Designing a minibinder against CheW

The target is CheW from Halobacteriales, a coupling protein of chemotaxis signaling, and the sequence used may cover just one domain. The site is mostly beta strand, with neighboring loops and a little helix, and it mixes hydrophobic and charged side chains.

Target sequence: MSKSVADVQVLVFRLEDKRYCVDIAHVDEIVDREKLTQLPNSKPHVEGVMDLRGTTTTIVNPKTVLELDDSETGDRVVVFDTEGEGSTGWLIDEVSQVVSVDEEELDESVESESVHGVVRRGDDFVVWLKPSAIHA

Starting binder, 66 residues: MFRKLSERPVLLLVRFNDEDGPFYRIMAFTEEGPVEEPLPNLPAEFASSERAREARRQYLERYGLQ

In silico complex, binder last:
């Protein structure tokens, strides 16, 4: 039996015209984008920082890491629960849904440094990302 | 017990920007997307993250959610 307690819930979001997901356990909150303070000498995917409740949150653009067209950035930020020193947020175009994924839906044969696998949802594929590869 | 938002709803803290400053909602996300209606027995909006997080924690505990 495949999907009982082993199913994982993921947050599905959109970057351009494609869907991606991450394990919901990593997600702290979703916020509207605010003006970012840009940092000198930051990595290319770091768009800047936001002040969230007195804590500096580093805002990154997954489109840059995933080598997508990053000329337009989204207006939503998914903020991750990181242990230790502040938090990281991802600029995304749209938060779509939360789905439960069982082992039959997940194809791990395409695993890489940034990709945990690909989830089949009807006629669509959802790319399951590894947050550590995107954060920094 | 008999009718749920989903089999395992996920409650997320969502911060919105408004002309009067930010406000927070605790929103259920399902396979059909976010639920726009306020959750029963929970304020529709919170002015502070701290109050919203505490309310979410208590709500999850009360209803056995995660």

All structures and effects described here come from computation, not from experiment. Each step makes one mutation in the binder and compares the variant with the running best, which at first is the starting binder.

1. If we swap in R15K, does the binder hold onto the target any differently? Not really; the predicted hold is about the same. On the binder's first strand, R15 makes backbone hydrogen bonds with target I30 and D32, packs against V31 and forms a salt bridge with E34. Lysine, also long and positive, preserves all of this. Binder N17 stops packing against target D32, at no apparent cost. The running best is unchanged.

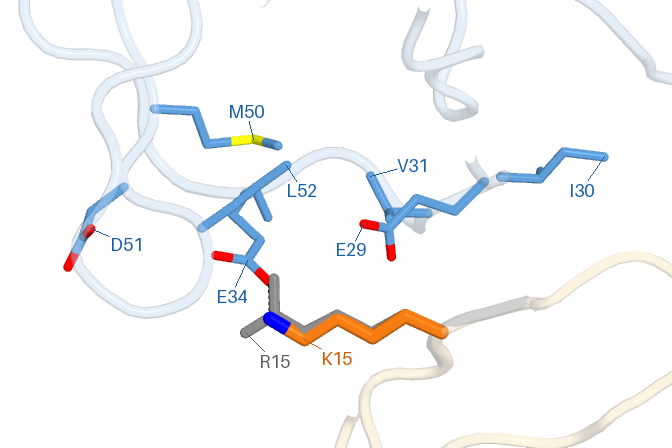
R15K near target I30, V31 and E34, with the old side chain gray, the new one orange and the target's residues blue. These views use one predicted model apiece and draw its polar contacts as dashes; the discussion ignores those that don't recur across predictions.

2. How should the R53K variant rank against the running best? Far below it in predicted binding. Binder R53, on the second helix, forms salt bridges with target D28 and E29, despite lying near the target's own positive R53. Lysine keeps the D28 bridge and the unfavorable neighbor but loses E29, and binder N17 again slips off D32. Arginine's broad guanidinium group probably spans the acidic pair better than lysine's compact amine, so arginine stays.

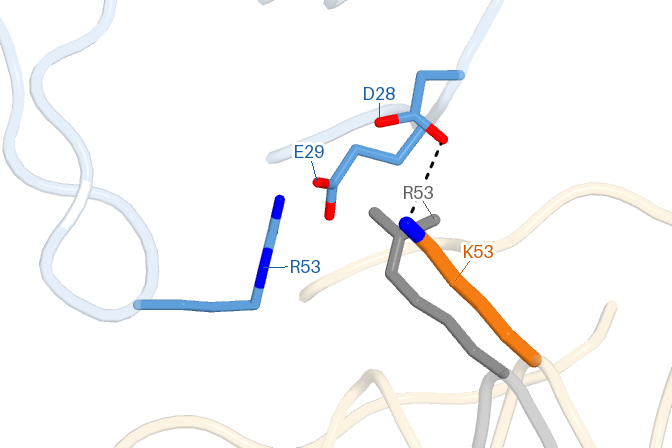
R53K in the binder, beside target D28, E29 and R53.

3. After F29R, how well does this binder bind? Probably far less well than before, and no reliable bound structure is predicted. F29, on the binder's second strand, rests against target I30, V95 and V98. Arginine would bring a charge into this hydrophobic patch, where it is likely to be poorly solvated. The mutation is dropped.

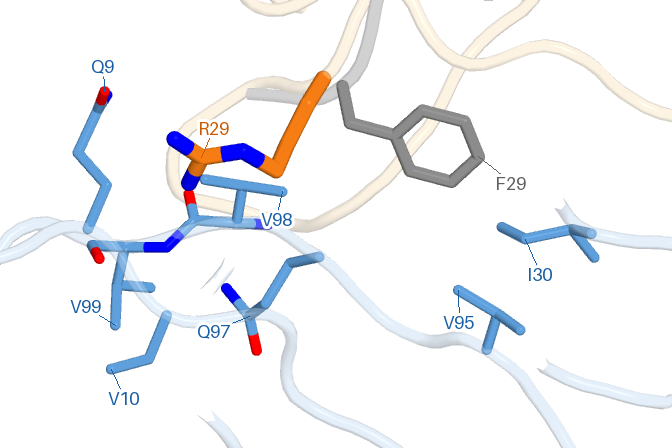
F29R laid onto the earlier design's pose, near target I30, V95 and V98.

4. Would you expect R15W to help the binder engage the target? No, predicted engagement is essentially unaffected. Tryptophan keeps the backbone bonds and the V31 contact, and trades the salt bridge with target E34 for packing against L52. Elsewhere, binder N17 leaves its packing on D32 and hydrogen-bonds to E34, while binder Y24 gains a hydrogen bond and packing with target R53. Gains and losses may cancel, and the position seems not to need a charge. The starting binder remains the running best.

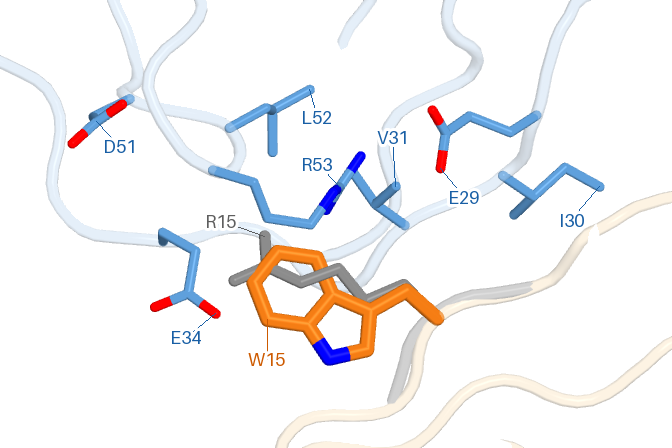
R15W among target V31, E34, L52 and R53.

5. True or false: the L13M variant binds less tightly than the running best. True, it is predicted to bind less tightly. At this first-strand position, methionine packs against target E29 and bonds to the backbone of I30, just as leucine does. Binder N17 loses its D32 packing, but that also happened harmlessly in steps 1 and 4. The contacts do not explain the decline, and leucine is retained.

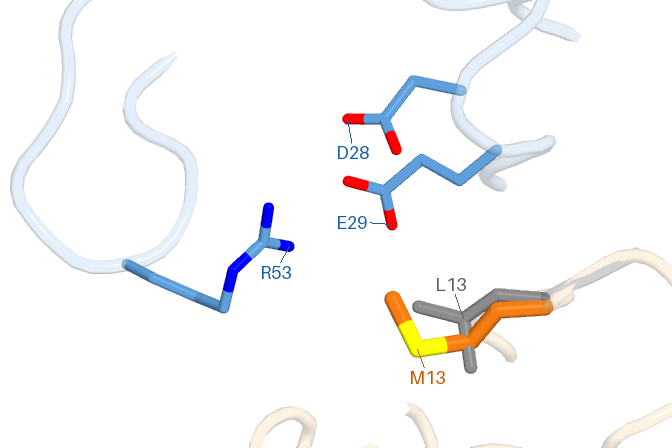
L13M next to target D28, E29 and R53.

6. Does swapping in R8L change the binder's hold on the target? Yes, the modelled hold weakens. R8, in the loop before the first strand, packs against target Q9 and shares a hydrogen bond with it involving the backbone. Leucine only grazes Q9. A shorter, nonpolar side chain seems less suited to this polar spot, and the mutation is set aside.

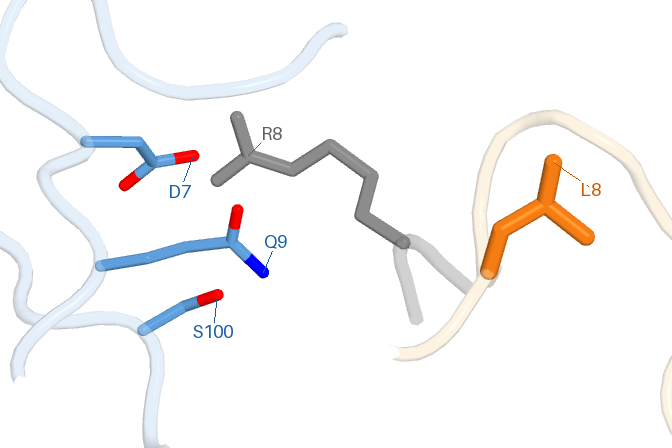
R8L near target D7, Q9 and S100.

7. Where should F29D rank against the running best? Far below it in predicted binding, with no dependable complex. Aspartate is too short to replace the phenyl ring against target I30, V95 and V98, and it is charged as well. With both charges now disfavored, the likely requirement is a large nonpolar side chain. F29 stays.

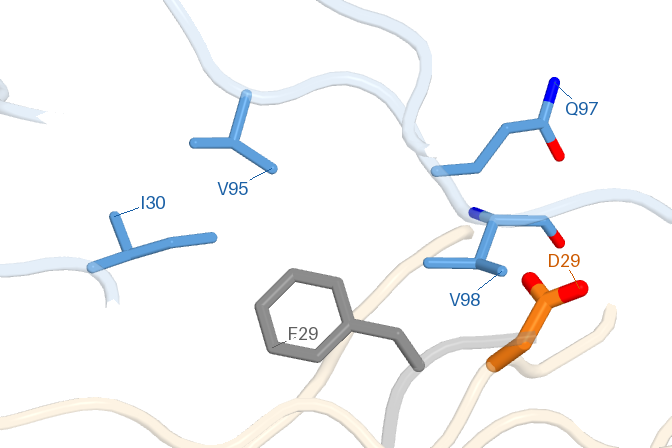
F29D facing target I30, V95 and V98.

8. How well does the binder bind after L13A? Probably much less well, and its placement on the target becomes uncertain. Alanine removes most of the side chain that lay against target E29. Since methionine also fell short, leucine's size and branched shape may help seat the strand that pairs with target I30. Leucine is kept.

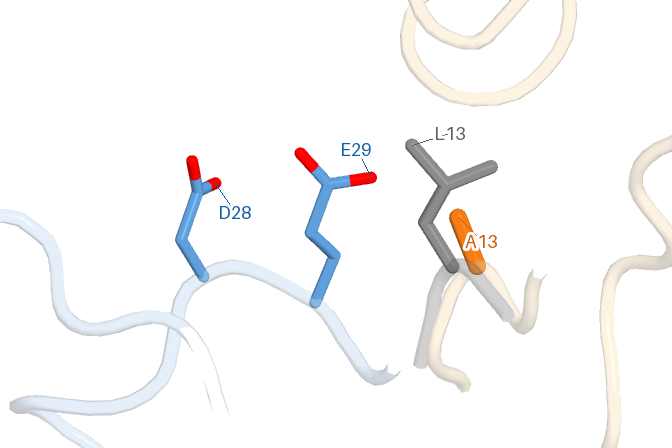
L13A beside target D28 and E29.

9. Would you expect G33A to help the binder engage the target? No, it is predicted to hinder engagement severely, leaving no trustworthy bound arrangement. G33 lies in the loop after the second strand and only brushes target S96 and Q97, so its contacts do not account for the effect. Glycine may permit a turn that alanine strains, or there may be no room for a methyl group. The mutation is discarded.

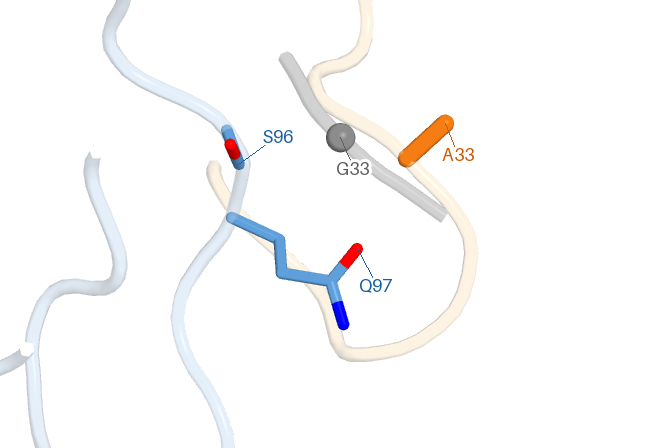
G33A near target S96 and Q97.

10. True or false: T30Y binds less tightly than the running best. True, and by a wide predicted margin. T30, on the second strand, pairs its backbone with target V98, whereas tyrosine makes only glancing contact with Q97 and V98. Binder E31 also loses its backbone bond to V98, R8 its bond to Q9, and N17 its packing on D32. The bulky ring seems to disturb the strand pairing well beyond its own position, so threonine stays.

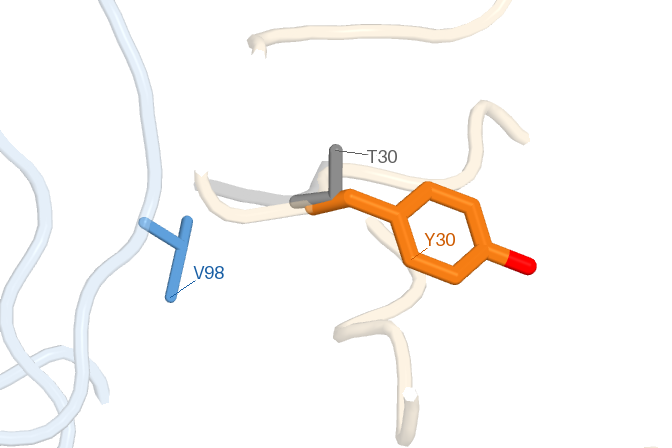
T30Y alongside target V98.

11. With R53Y swapped in, does the binder hold on any differently? Yes, it is predicted to lose much of its hold, and no convincing complex emerges. Neutral tyrosine cannot replace arginine's salt bridges with target D28 and E29. Together with step 2, this suggests that both the charge and the shape of arginine matter. The running best stands.

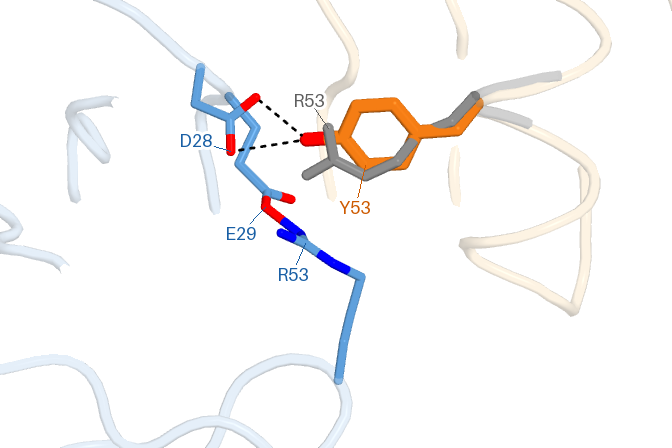
R53Y in the binder, near target D28, E29 and R53.

12. How should N17L rank against the running best? Above it in predicted binding. At this first-strand position, leucine keeps the backbone hydrogen bond to target D32, while its packing shifts from D32 to E34. Although glutamate ends in a charge, its carbon stem offers nonpolar surface, which may suit leucine better than asparagine. N17L is carried forward as the new running best.

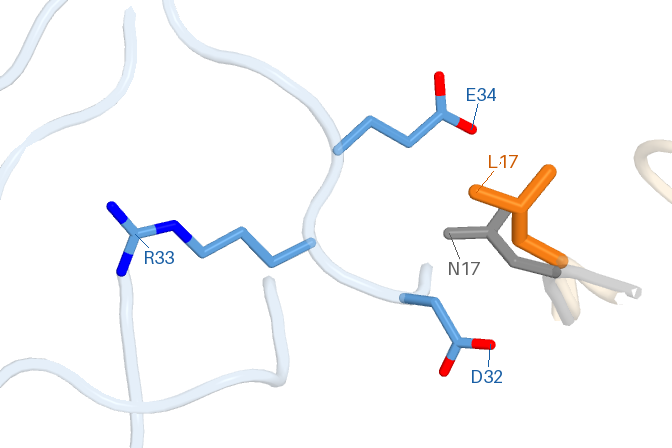
N17L beside target D32, R33 and E34.

13. After L12Y, how well does the binder bind? Probably far less well than before, with no credible bound structure. In the running best, L12 on the first strand packs against I24 in the target's helix. Tyrosine's larger, rigid ring and polar hydroxyl plausibly do not fit this hydrophobic space. The mutation is not kept.

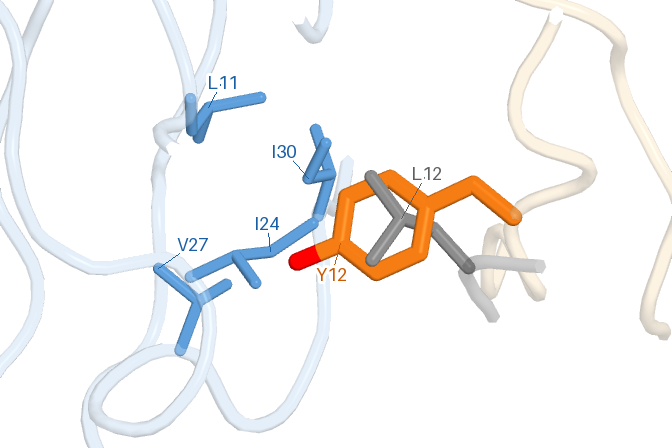
L12Y among target L11, I24, V27 and I30.

14. Would you expect L17H to help engagement? No, it should hinder it, according to the prediction. Histidine retains the backbone bond to target D32 but gives up the packing against E34. Asparagine lacked that packing too, which supports the idea that leucine's advantage comes from nonpolar contact with the glutamate. L17 remains.

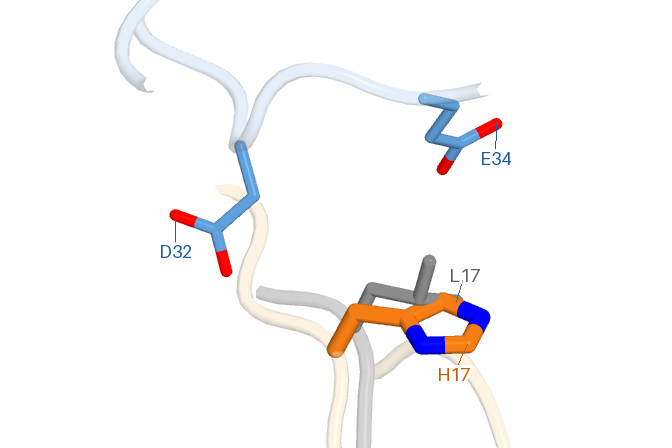
L17H near target D32 and E34.

15. True or false: F16N binds less tightly than the running best. False; computed binding is roughly equal. F16, on the first strand, is only in slight contact with target D32 and R76. Asparagine adds a hydrogen bond to D32, while binder V14 loses its packing against target I30. These changes may offset each other, and the running best keeps its phenylalanine.

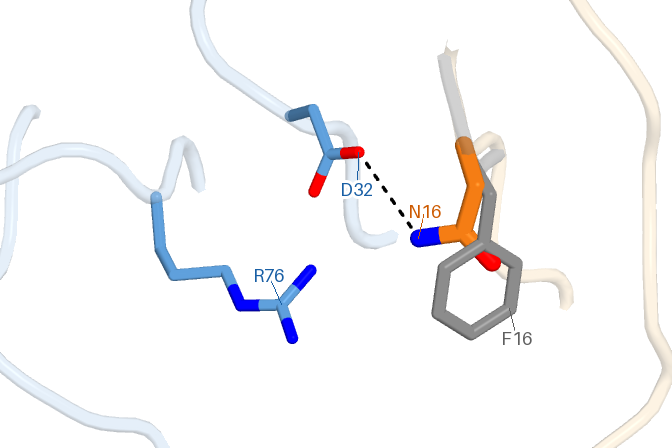
F16N near target D32 and R76.

16. If we swap in S49H, does the binder's hold change? Yes, it is predicted to hold on better. On the second helix, serine and histidine both pack against target R53, but the ring offers a broader face to the arginine. Binder R53 no longer sits close to that like charge, although it loses its bridge to target E29, and binder L13 stops packing on E29. Better packing and less repulsion may outweigh these losses, but the contacts do not settle it. S49H joins N17L in the running best.

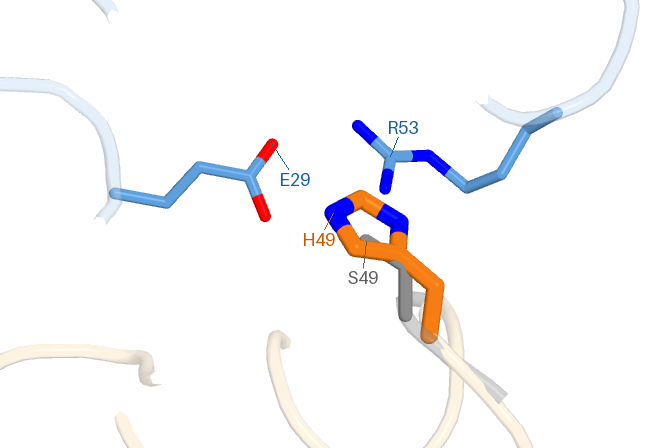
S49H near target E29 and R53.

17. Where should R15M rank against the running best? Above it in predicted binding. By now, binder R15 packs against target V31 and L52 and bridges to E34, but also lies near the positive target R53. Methionine keeps the backbone bonds to I30 and D32, packs against V31, E34 and L52, and removes that repulsion. Binder L17 also gains packing on D32. Tryptophan shed the charge without benefit, though in an earlier design, so methionine's flexible fit may matter as well as its neutrality. R15M is carried forward.

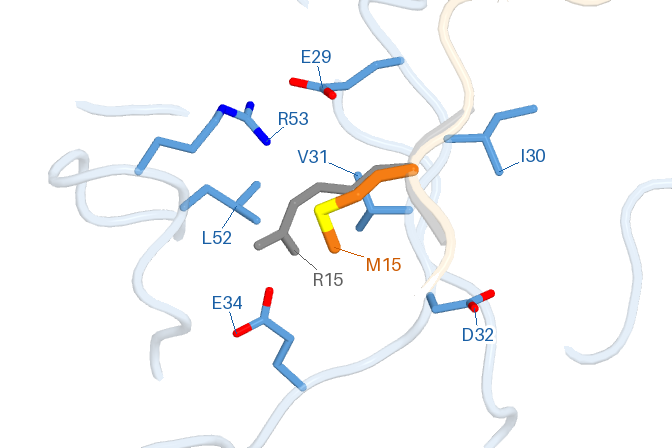
R15M among target V31, E34, L52 and R53.

18. How well does the binder bind after L12A? Probably less well than before. L12 now packs against target I24 and I30, whereas alanine loses I24 and scarcely reaches I30. With tyrosine apparently too large and alanine too small, this space seems to suit a medium-sized aliphatic side chain. Leucine stays.

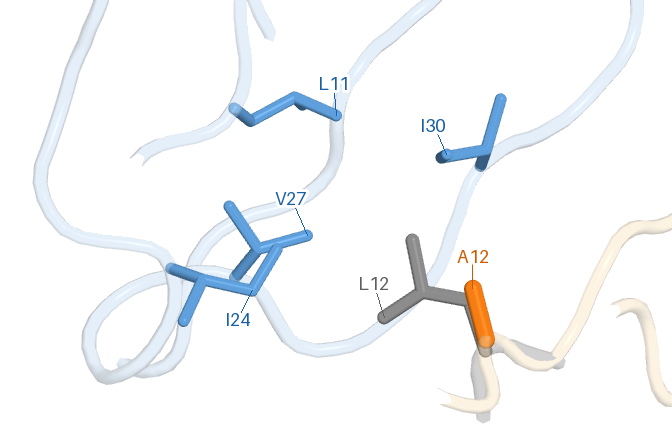
L12A near target L11, I24, V27 and I30.

The overall best design carries R15M, N17L and S49H. Its predicted binding is far better than that of the starting binder, and its interface is modelled with confidence. In this model, binder H49 hydrogen-bonds to target R53 as well as packing against it, and binder R53 again bridges both D28 and E29.

Final binder: MFRKLSERPVLLLVMFLDEDGPFYRIMAFTEEGPVEEPLPNLPAEFASHERAREARRQYLERYGLQ

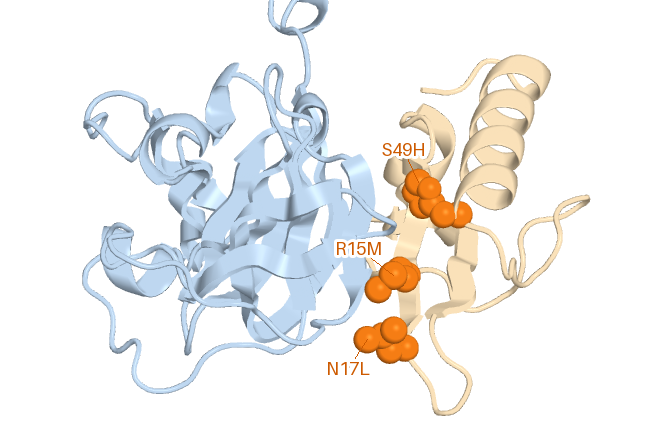
The whole final complex, with the target pale blue, the binder pale orange and the side chains that differ from the start shown as orange spheres.

What does this target want from a binder? The predictions favor backbone pairing along two stretches: binder positions 13, 15 and 17 with target I30 and D32, and binder T30 and E31 with target V98. Between these, target I24, I30, V95 and V98 form a hydrophobic surface, best met among the variants tried by phenylalanine at binder position 29 and leucine at 12. Binder V10 and V14 also pack there, and E31 forms a salt bridge with target R121, but these positions were not mutated.

Around that core, the predictions favor arginine at binder position 53 for target D28 and E29, arginine at 8 beside Q9, and leucine at 13. They prefer flexible, nonpolar methionine at 15 and leucine at 17 against target E34 and its neighbors, and histidine at 49 against target R53. Position 16 accepts either phenylalanine or asparagine. They argue against a charge at 29, a much larger or smaller side chain at 12, a bulky ring at 30, histidine at 17, and even seemingly mild replacements of L13, G33 or the binder's R53.